The target was a bacterial ribonuclease HI family protein, possibly a single domain of a longer chain. Enzymes of this family cut the RNA strand of RNA–DNA hybrids. The binder was an 82-residue helical minibinder. Throughout this account, structures and effects on binding alike are inferences from computation, not observations from experiment.

Target sequence: MRVLKIYLDGASSGNPGEAGYGFLIKDEKDNILAGKSGYIGRTTCNVAEYTALILALQEARKFNPDLVEIYTDSQLIVEQISGRYKVNSRSLKALHQKALSLLSDFTSFTVKRIPRSQNKEADKLATSAIKGHRKKVKGEVRDDPHKRR

Starting binder sequence: DDEEEERFDTLLYLILKVLEMVAKKKKEDMEKAVKIIRRILREYKKEEVESVLRIAYLIMDEEEKEKFKELMKRVIEEEKKR

Folding the sequences together gives this model.
Amino acid sequence: MRVLKIYLDGASSGNPGEAGYGFLIKDEKDNILAGKSGYIGRTTCNVAEYTALILALQEARKFNPDLVEIYTDSQLIVEQISGRYKVNSRSLKALHQKALSLLSDFTSFTVKRIPRSQNKEADKLATSAIKGHRKKVKGEVRDDPHKRR
Amino acid sequence: DDEEEERFDTLLYLILKVLEMVAKKKKEDMEKAVKIIRRILREYKKEEVESVLRIAYLIMDEEEKEKFKELMKRVIEEEKKR
């Protein structure tokens, strides 16, 4: 029986704002099997969280696990995936549907909320991706958005 | 801000809807997708569109991406002829 533990986070600097994702996939002994992060774009916190979930699930599938244990500090993700909360946002409905489709490919899964203090590495991956993007943009384009409309 | 969030939600929904239509092969869906793309180009700034497209491209497969790019190129060229 192969068990994967997935720790994921989506971070945004506003609602919407610059956003990043980060996740770690560990085996049952807590060895890190994979870790990824990246810049998402300008989005909301909840979309960033769902994006991190979707990308983590796509990566986890590559390991052909029997059980996927998903850990996140997002109450919304946990409750919406469990079916306890309605998904009212049209875009979140679409992302939620894609996440459920990916989850249906696994034999079994669980989703659990953990305190942010227990999700620091995923959070750092997500926020570092935002910082990395800001450095790249600063080097390419300086006069960004002093003009707000 | 709730207005900015609603604006973003609508744009992401429209982009995801276009991608779903592009994945289908029906001509009727392509015509609807073109109308939605024109609405997006009319109502949203380039930076807003690019940010949402990045999200969509992260989660879509390569075939969906290529079909969408082809459609966007077609719509942009059609707008130049108007």
């Amino acid at each position: 029986m192969r068990v994967l533990k997935i720790y994921l986070d989506g971070a945004s600097s506003g609602n919407p704002g610059e956003a990043g994702y980060g996740f770690l996939i560990k085996d049952e002994k807590d060895n890190i099997l994979a870790g990824k992060s990246g810049y998402i774009g300008r989005t909301t916190c909840n979309v960033a969280e769902y994006t991190a979930l979707i990308l983590a699930l796509q990566e986890a599938r590559k390991f052909n696990p029997d059980l996927v244990e998903i850990y996140t500090d997002s109450q919304l993700i946990v409750e919406q995936i469990s079916g306890r909360y309605k998904v009212n946002s049209r875009s979140l409905k679409a992302l939620h549907q894609k996440a459920l489709s990916l989850l249906s490919d696994f034999t079994s899964f669980t989703v659990k909320r953990i305190p942010r203090s227990q999700n620091k590495e995923a959070d750092k991956l997500a926020t570092s991706a935002i910082k990395g993007h800001r450095k790249k943009v600063k080097g390419e384009v300086r006069d960004d958005p002093h003009k707000r409309r | 801000d709730d207005e900015e969030e609603e604006r973003f939600d609508t744009l992401l929904y429209l982009i995801l809807k276009v991608l779903e239509m592009v994945a289908k092969k029906k001509k009727e869906d392509m015509e609807k997708a073109v109308k939605i793309i024109r609405r997006i180009l009319r109502e949203y700034k380039k930076e807003e569109v690019e940010s949402v497209l990045r999200i969509a491209y992260l989660i879509m497969d390569e075939e969906e991406k290529e079909k969408f790019k082809e459609l966007m190129k077609r719509v942009i060229e059609e707008e130049k002829k108007r």

The site on the target combined greasy and polar surface. Its helices supplied V47, T51, I54, L55, Q58, R90, S91, L92, A94, L95 and K98; its strands supplied Y21 and Y39 to T43; and its loops added N15, P16, T44 and S89. In the starting model, two binder helices covered this surface. From helix 1, binder L12 packed against target V47 and S91, L16 against A94 and L95, and F8 against T43 and T44, while D9 hydrogen-bonded to S89 and S91. From helix 3, binder I55 lay on T43 and V47, L58 on I40 and L55, and I59 on I54 and K98.

The first candidate combined L16E, in helix 1, with K45A, in a loop. It ranked lower than the starting design, which remained the current lead. Binder L16 had packed on target A94 and L95; the glutamate kept only A94. Residue 45 touched nothing steadily before or after. A charged side chain probably suited this greasy patch poorly, and a new salt bridge between binder E64 and target K98 did not make up for it.

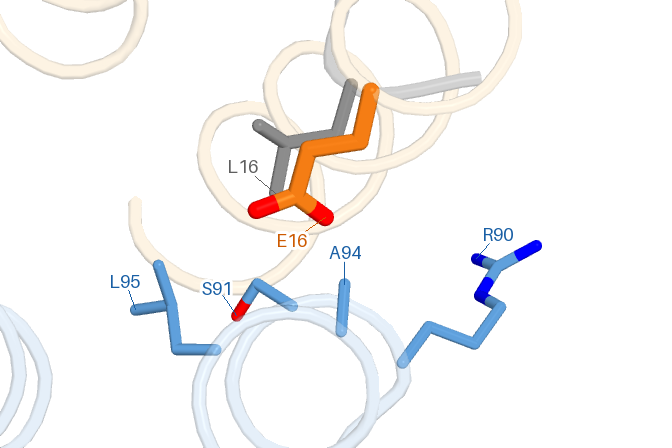
Close-up of L16E, with the old side chain in gray, the new one in orange and target residues R90, S91, A94 and L95 in blue. Only one of the repeated predictions is pictured each time, with dashes for its possible hydrogen bonds; the description keeps to bonds found in a majority of the models.

The second candidate carried E4D in helix 1 plus I59T in helix 3. The pair was predicted to be damaging, and the lead was retained. Binder E4 had made only slight contact with target P16 and R42, and the aspartate made none. At position 59, threonine still packed on I54 but lost K98, although its backbone now hydrogen-bonded to target Q58. Threonine is smaller and more polar than isoleucine, which may have weakened the packing, but the two mutations were not separated.

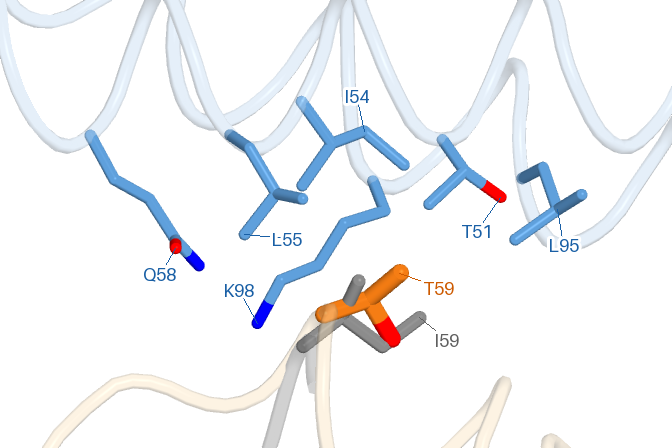
Close-up of I59T, with target residues T51, I54, L55, Q58, L95 and K98.

Next came E4N + E5G + D9E in helix 1 with L58D in helix 3. This candidate ranked far lower and was dropped. In the lead, binder E5 hydrogen-bonded to target N15, D9 to S89 and S91, and L58 packed on I40 and L55. The model could not place the mutant reliably, so its new contacts are unknown. Placing a charge at position 58, where leucine had met greasy residues, is one plausible contributor among four.

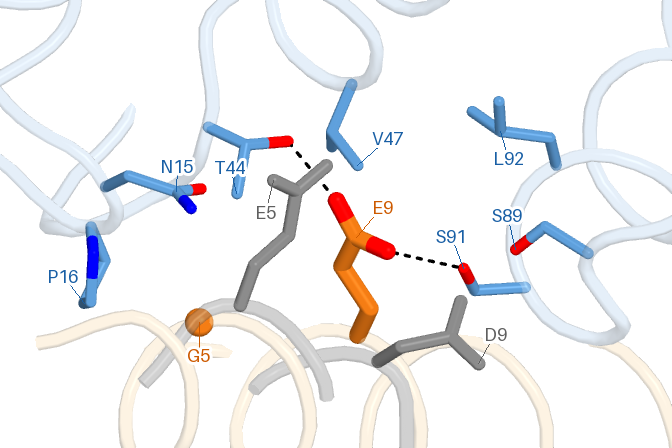
Close-up of D9E and E5G, with target residues N15, P16, T44, V47, S89, S91 and L92.

The fourth candidate had a single mutation, R39N, in helix 2. It ranked higher and became the current lead. Neither arginine nor asparagine held a steady contact with the target, so the gain did not come from a direct interaction at this position. The model did show binder E64 forming a salt bridge with target K98, but the same bridge had accompanied two lower-ranked candidates. The contacts therefore leave the improvement unexplained.

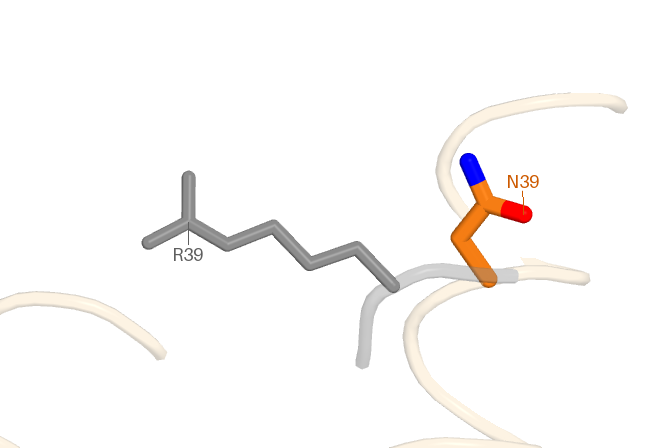
Close-up of R39N, where no target residue is close enough to be drawn.

On that lead, E5D + L12N in helix 1 were joined with R54H + I55F in helix 3. The combination was predicted to be strongly damaging, and the lead stood. Binder L12 had packed on target V47 and S91, whereas N12 only grazed T43 and S91. F55 kept I40 and V47 and reached T51 and L95, but lost T43. H54 still packed on Y39 and I40 and added a hydrogen bond to the backbone of I40, while D5, like E5, made only slight contact. Polar asparagine in place of greasy leucine may have contributed, though no single mutation can be blamed.

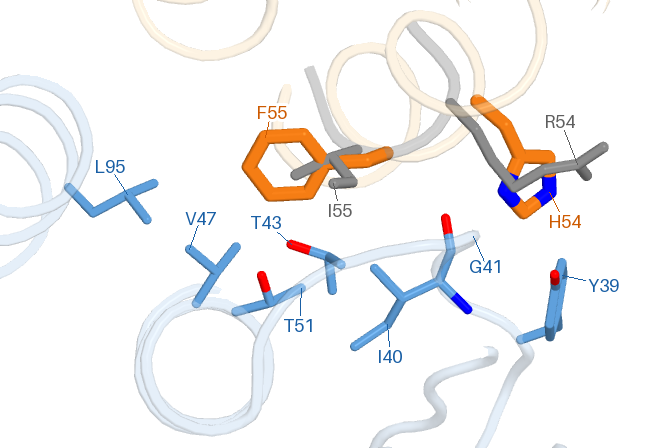
Close-up of I55F and R54H, with target residues Y39, I40, G41, T43, V47, T51 and L95.

E5A and Y13G, both in helix 1, were then made together. This candidate ranked higher and was carried forward as the new lead. Binder E5 had only brushed target N15 and T44, while A5 packed on N15. Y13 had packed on R90 and S91; G13 scarcely met them. Binder D9 gained a hydrogen bond to the backbone of R90, and F8 lost T44. The smaller side chains may have let helix 1 settle better, but the gain belongs to the pair.

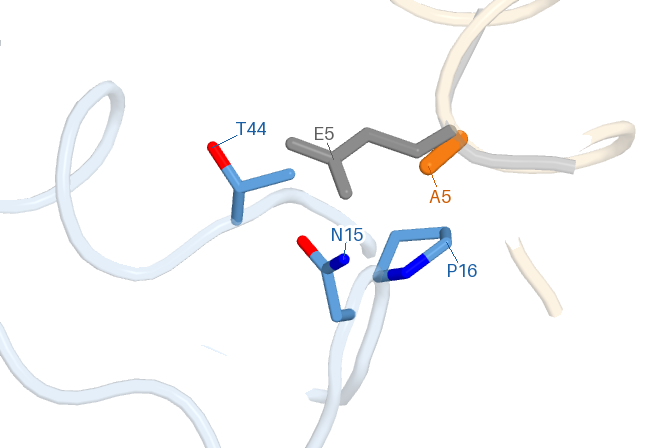
Close-up of E5A, with target residues N15, P16 and T44.

I59W was tested alone in helix 3. It ranked far lower, and the lead was kept. Binder I59 had packed on target I54 and K98, with a backbone hydrogen bond to target Q58. W59 gave up all of these and packed on L95 instead, and the salt bridge from E64 to K98 also disappeared. Tryptophan is much larger than isoleucine and was probably too bulky for this spot.

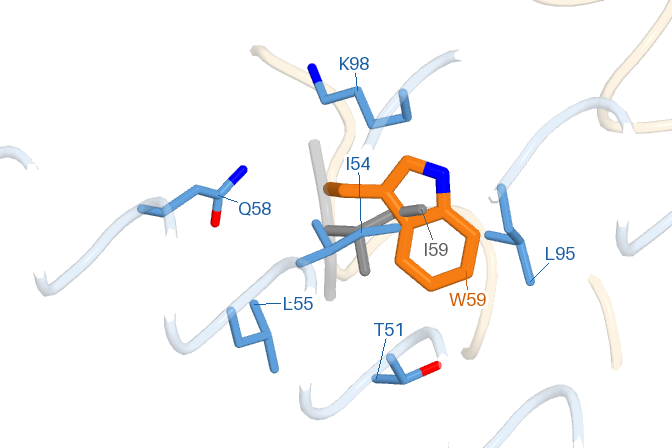
Close-up of I59W, with target residues T51, I54, L55, Q58, L95 and K98.

E4K reversed a charge in helix 1. It was predicted to be tolerated, ranking about level with the lead, which did not change. Binder E4 had packed on target P16 and formed a salt bridge with R42; K4 held no steady contact, as expected when two positive charges face each other. A5 also lost its packing on N15, while I59 gained L55. Why these losses cost so little is not clear from the contacts.

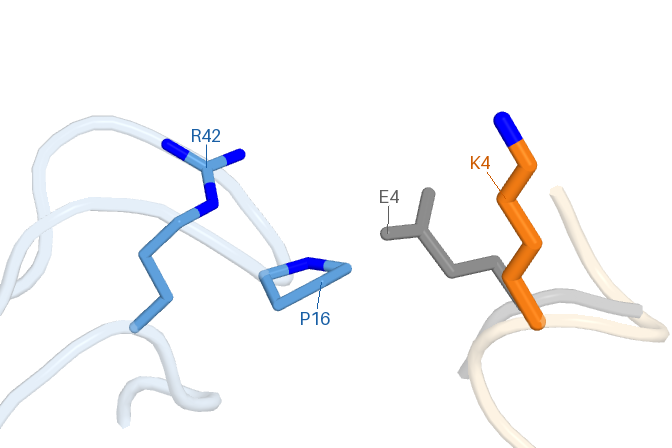
Close-up of E4K, with target residues P16 and R42.

D1S, in the loop at the start of the chain, was paired with L14Y in helix 1. The result was neutral, so the lead was unchanged. Both versions of residue 1 touched target N15 only lightly, and both versions of residue 14 did the same with R90. With contacts so slight and so little altered, a flat outcome is unsurprising.

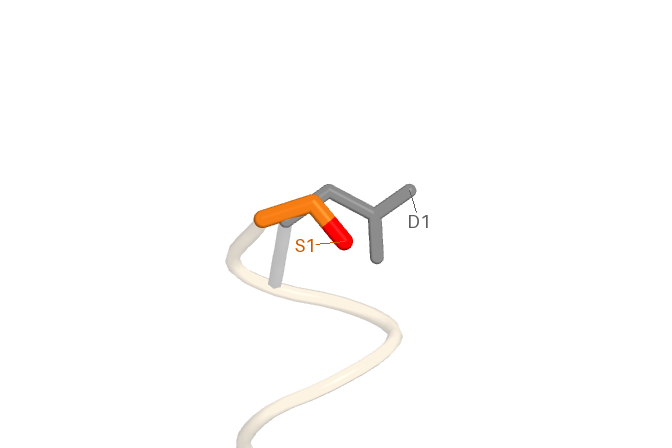
Close-up of D1S, where no target residue is close enough to be drawn.

L16Y, again in helix 1, was made alone. It ranked lower and was not adopted. Tyrosine still packed on target A94 and L95, as leucine had, and elsewhere binder T10 gained a hydrogen bond to R90 and I59 gained packing on L55. The contact list thus looked no poorer. Tyrosine is larger and more polar than leucine, and that may have made it a worse match for this greasy patch.

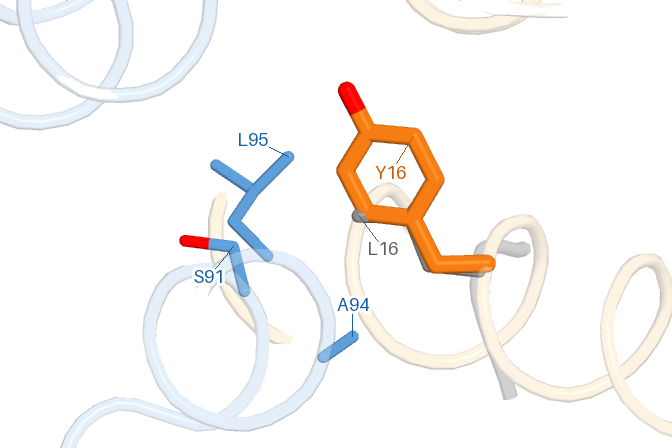
Close-up of L16Y, with target residues S91, A94 and L95.

G13V in helix 1 was combined with E64G in helix 4. Together they were predicted to be damaging, and the lead remained in place. V13 packed on target R90 and S91, which G13 had barely met, while G64 lost the salt bridge to K98. Binder D9 exchanged its hydrogen bond to the backbone of R90 for a salt bridge with R90, A5 lost N15, and L16 lost A94. The added bulk at position 13 may have disturbed its neighbors, but the loss at position 64 cannot be separated from it.

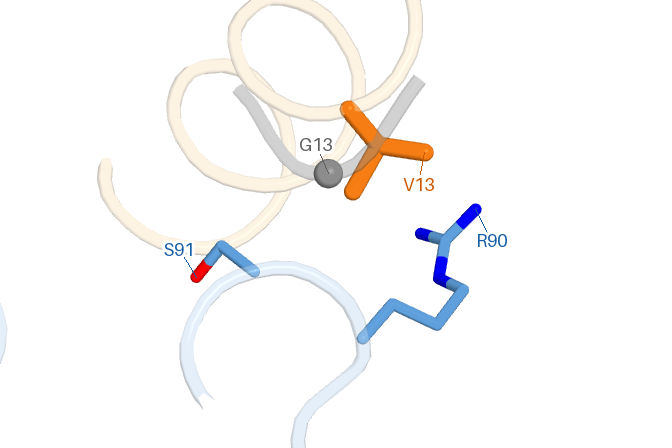
Close-up of G13V, with target residues R90 and S91.

The next candidate joined F8L + L19Q in helix 1, L58Q in helix 3 and E64I in helix 4. It ranked higher and became the current lead. F8 had packed on target R42 and T43; L8 packed on P16. L58 had packed on Y21, I40 and L55, whereas Q58 hydrogen-bonded to the backbone of Y39 and I40. Q19 made slight contact with K98, and I64 gave up the salt bridge to that lysine. Glutamine can replace greasy packing with hydrogen bonding, but the improvement belongs to the group of four.

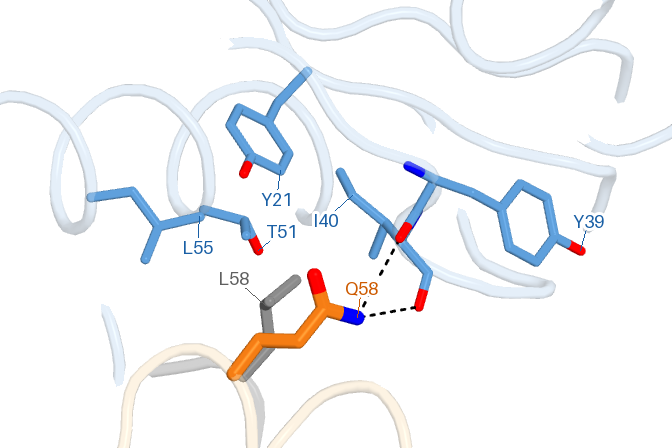
Close-up of L58Q, with target residues Y21, Y39, I40, T51 and L55.

L14Y returned, this time alone and on the new lead. Once more it was tolerated, with no meaningful change in rank, and it was not carried forward. Binder L14 had no steady contact, while Y14 packed on target R90. The additional contact evidently added little to the prediction.

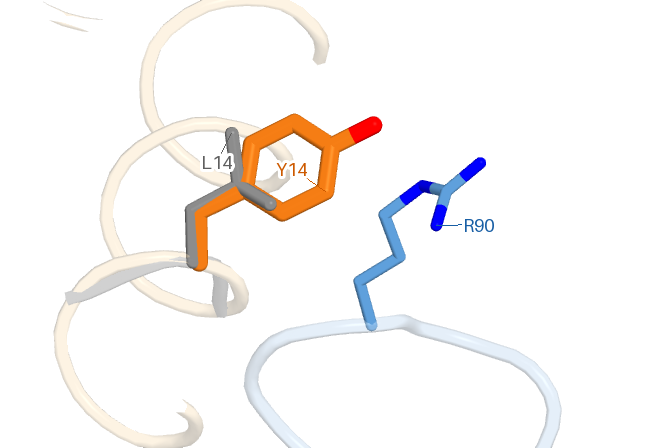
Close-up of L14Y, with target residue R90.

Q58L restored the original leucine in helix 3. The candidate ranked about the same as the lead, which stayed as it was. The hydrogen bonds from binder Q58 to the backbone of target Y39 and I40 gave way to packing on Y21, I40 and L55. The two kinds of contact appeared roughly interchangeable here, so glutamine at 58 alone probably did not account for the earlier gain.

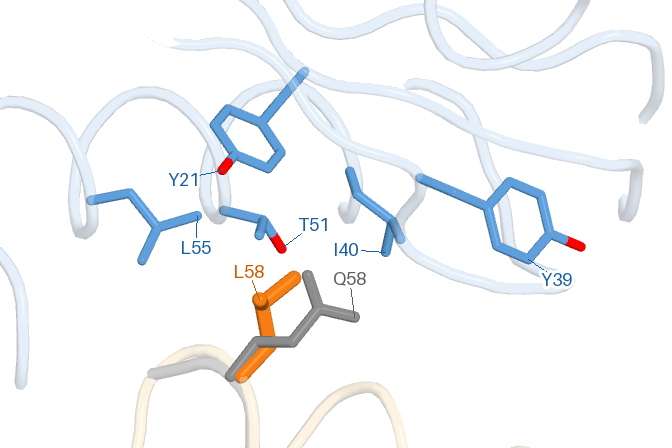
Close-up of Q58L, with target residues Y21, Y39, I40, T51 and L55.

D2E + E4D + L8M in helix 1 were tested with I55L in helix 3. The set ranked lower and was rejected. D4 lost both the packing on target P16 and the salt bridge to R42, M8 lost P16, and E2 lost a slight contact with N15. Binder D1 and A5 also let go of N15. L55 still packed on I40 and T43. The weakened hold on the N15–P16 loop is a likely factor, though the share of each mutation is unknown.

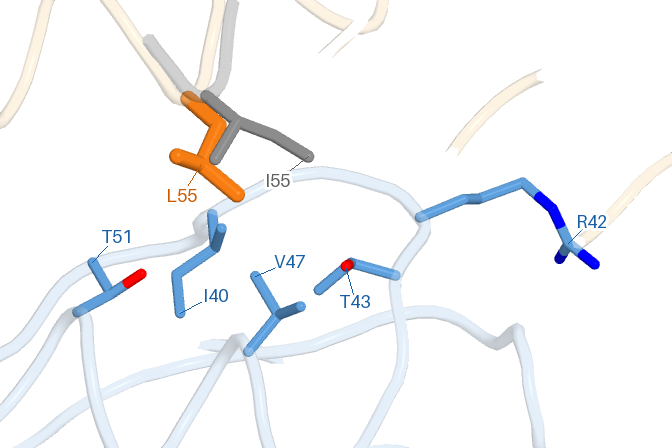
Close-up of I55L, with target residues I40, R42, T43, V47 and T51.

I55V was a single mutation in helix 3. It was predicted to be damaging, and the lead held. Binder I55 had packed on target I40 and T43, while V55 kept only I40. In helix 1, D9 lost its hydrogen bond to the backbone of S91, and T10 its packing on R90. Valine is smaller than isoleucine, so it probably filled this position less well.

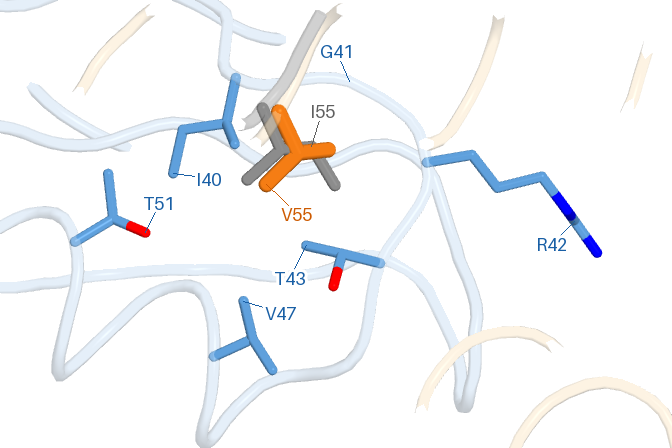
Close-up of I55V, with target residues I40, G41, R42, T43, V47 and T51.

E4N + A5L + D9S in helix 1 were combined with Q58M in helix 3. This candidate ranked far lower, leaving the lead untouched. N4 lost target P16 and R42, while L5 exchanged N15 for P16 and T44. S9 still hydrogen-bonded to S89 and S91 but no longer to the backbone of R90. M58 packed on Y21, I40 and L55, much as leucine had. Since leucine at 58 was tolerated, the helix 1 mutations, including the loss of charge at position 9, are the likelier source of harm.

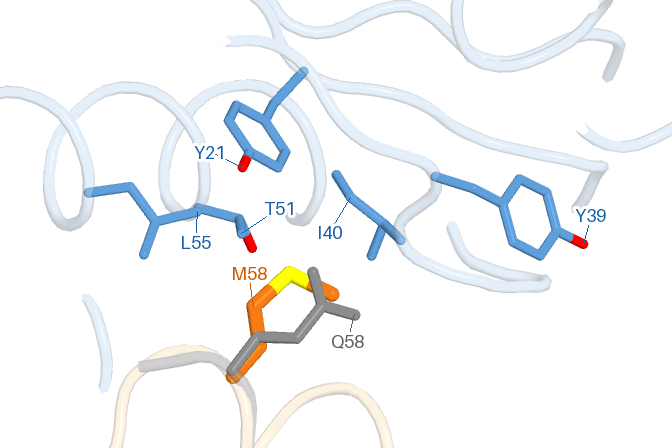
Close-up of Q58M, with target residues Y21, Y39, I40, T51 and L55.

T10D in helix 1 accompanied K65R in helix 4. The pair was predicted to be tolerated, and the lead was not replaced. Binder T10 had packed on target R90; D10 formed a salt bridge with it, as opposite charges readily do. Residue 65 had no steady contact in either form. The new bridge brought no clear predicted benefit.

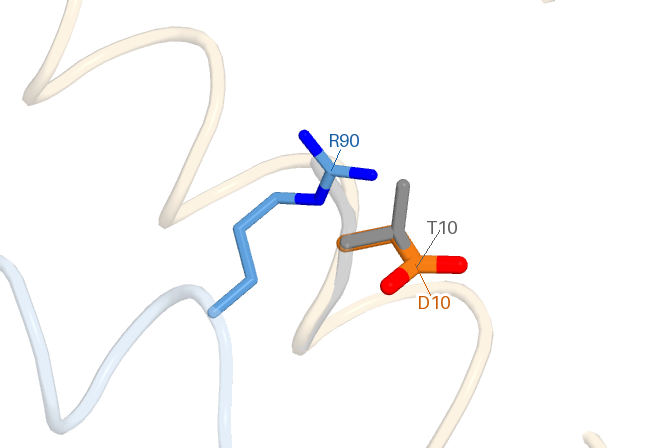
Close-up of T10D, with target residue R90.

E4W + L8Y + L12A in helix 1 were made with I59P in helix 3. The candidate ranked far lower and was discarded. The lead used these positions to hold target P16 and R42, V47 and S91, and I54, L55 and K98. The mutant could not be placed dependably, so its contacts cannot be read. Proline generally fits poorly within a helix, which may have contributed alongside the other three changes.

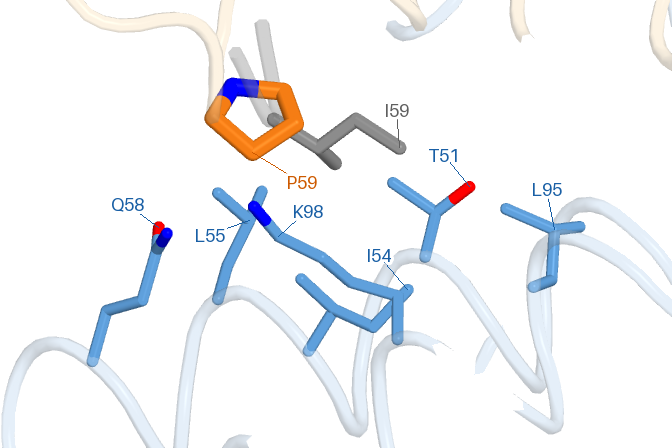
Close-up of I59P, with target residues T51, I54, L55, Q58, L95 and K98.

The best design overall was therefore the lead established by F8L + L19Q + L58Q + E64I, which also carried R39N, E5A and Y13G. It ranked far higher than the starting design.

Best binder sequence: DDEEAERLDTLLGLILKVQEMVAKKKKEDMEKAVKIIRNILREYKKEEVESVLRIAYQIMDEEIKEKFKELMKRVIEEEKKR

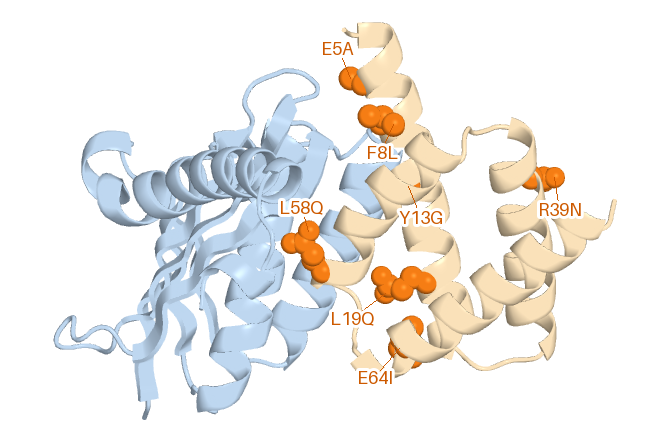
The whole complex, with the target in pale blue, the binder in pale orange and the side chains that differ from the starting design as orange spheres.

The predictions favored a binder that meets this target with a greasy core and a polar margin. The clearest demands were at three binder positions. Position 16 favored leucine against target A94 and L95: tyrosine ranked lower alone, and glutamate did so in a pair. Position 59 favored isoleucine against I54, L55 and K98: tryptophan was strongly damaging alone, and threonine and proline appeared only in lower-ranked combinations. Position 55 favored isoleucine against I40 and T43: valine ranked lower alone, as did combinations containing leucine or phenylalanine.

Other preferences were less certain. Leucine at 12, against V47 and S91, and aspartate at 9, bonded to S89, R90 and S91, were best left in place, since every candidate that changed them ranked far lower, though always with other mutations. Small residues at 5 and 13 arrived together with a gain, and leucine at 8 came with another.

Some positions were forgiving. Position 58 accepted glutamine or leucine, position 14 leucine or tyrosine, and position 10 threonine or, alongside K65R, aspartate. Lysine was tolerated at 4 despite losing the salt bridge to R42, and the bridge from E64 to K98 did not track with rank. The predictions thus favored preserving the shape of the greasy contacts over adding charge pairs at the edge, and advised against bulky or polar replacements at 16 and 59.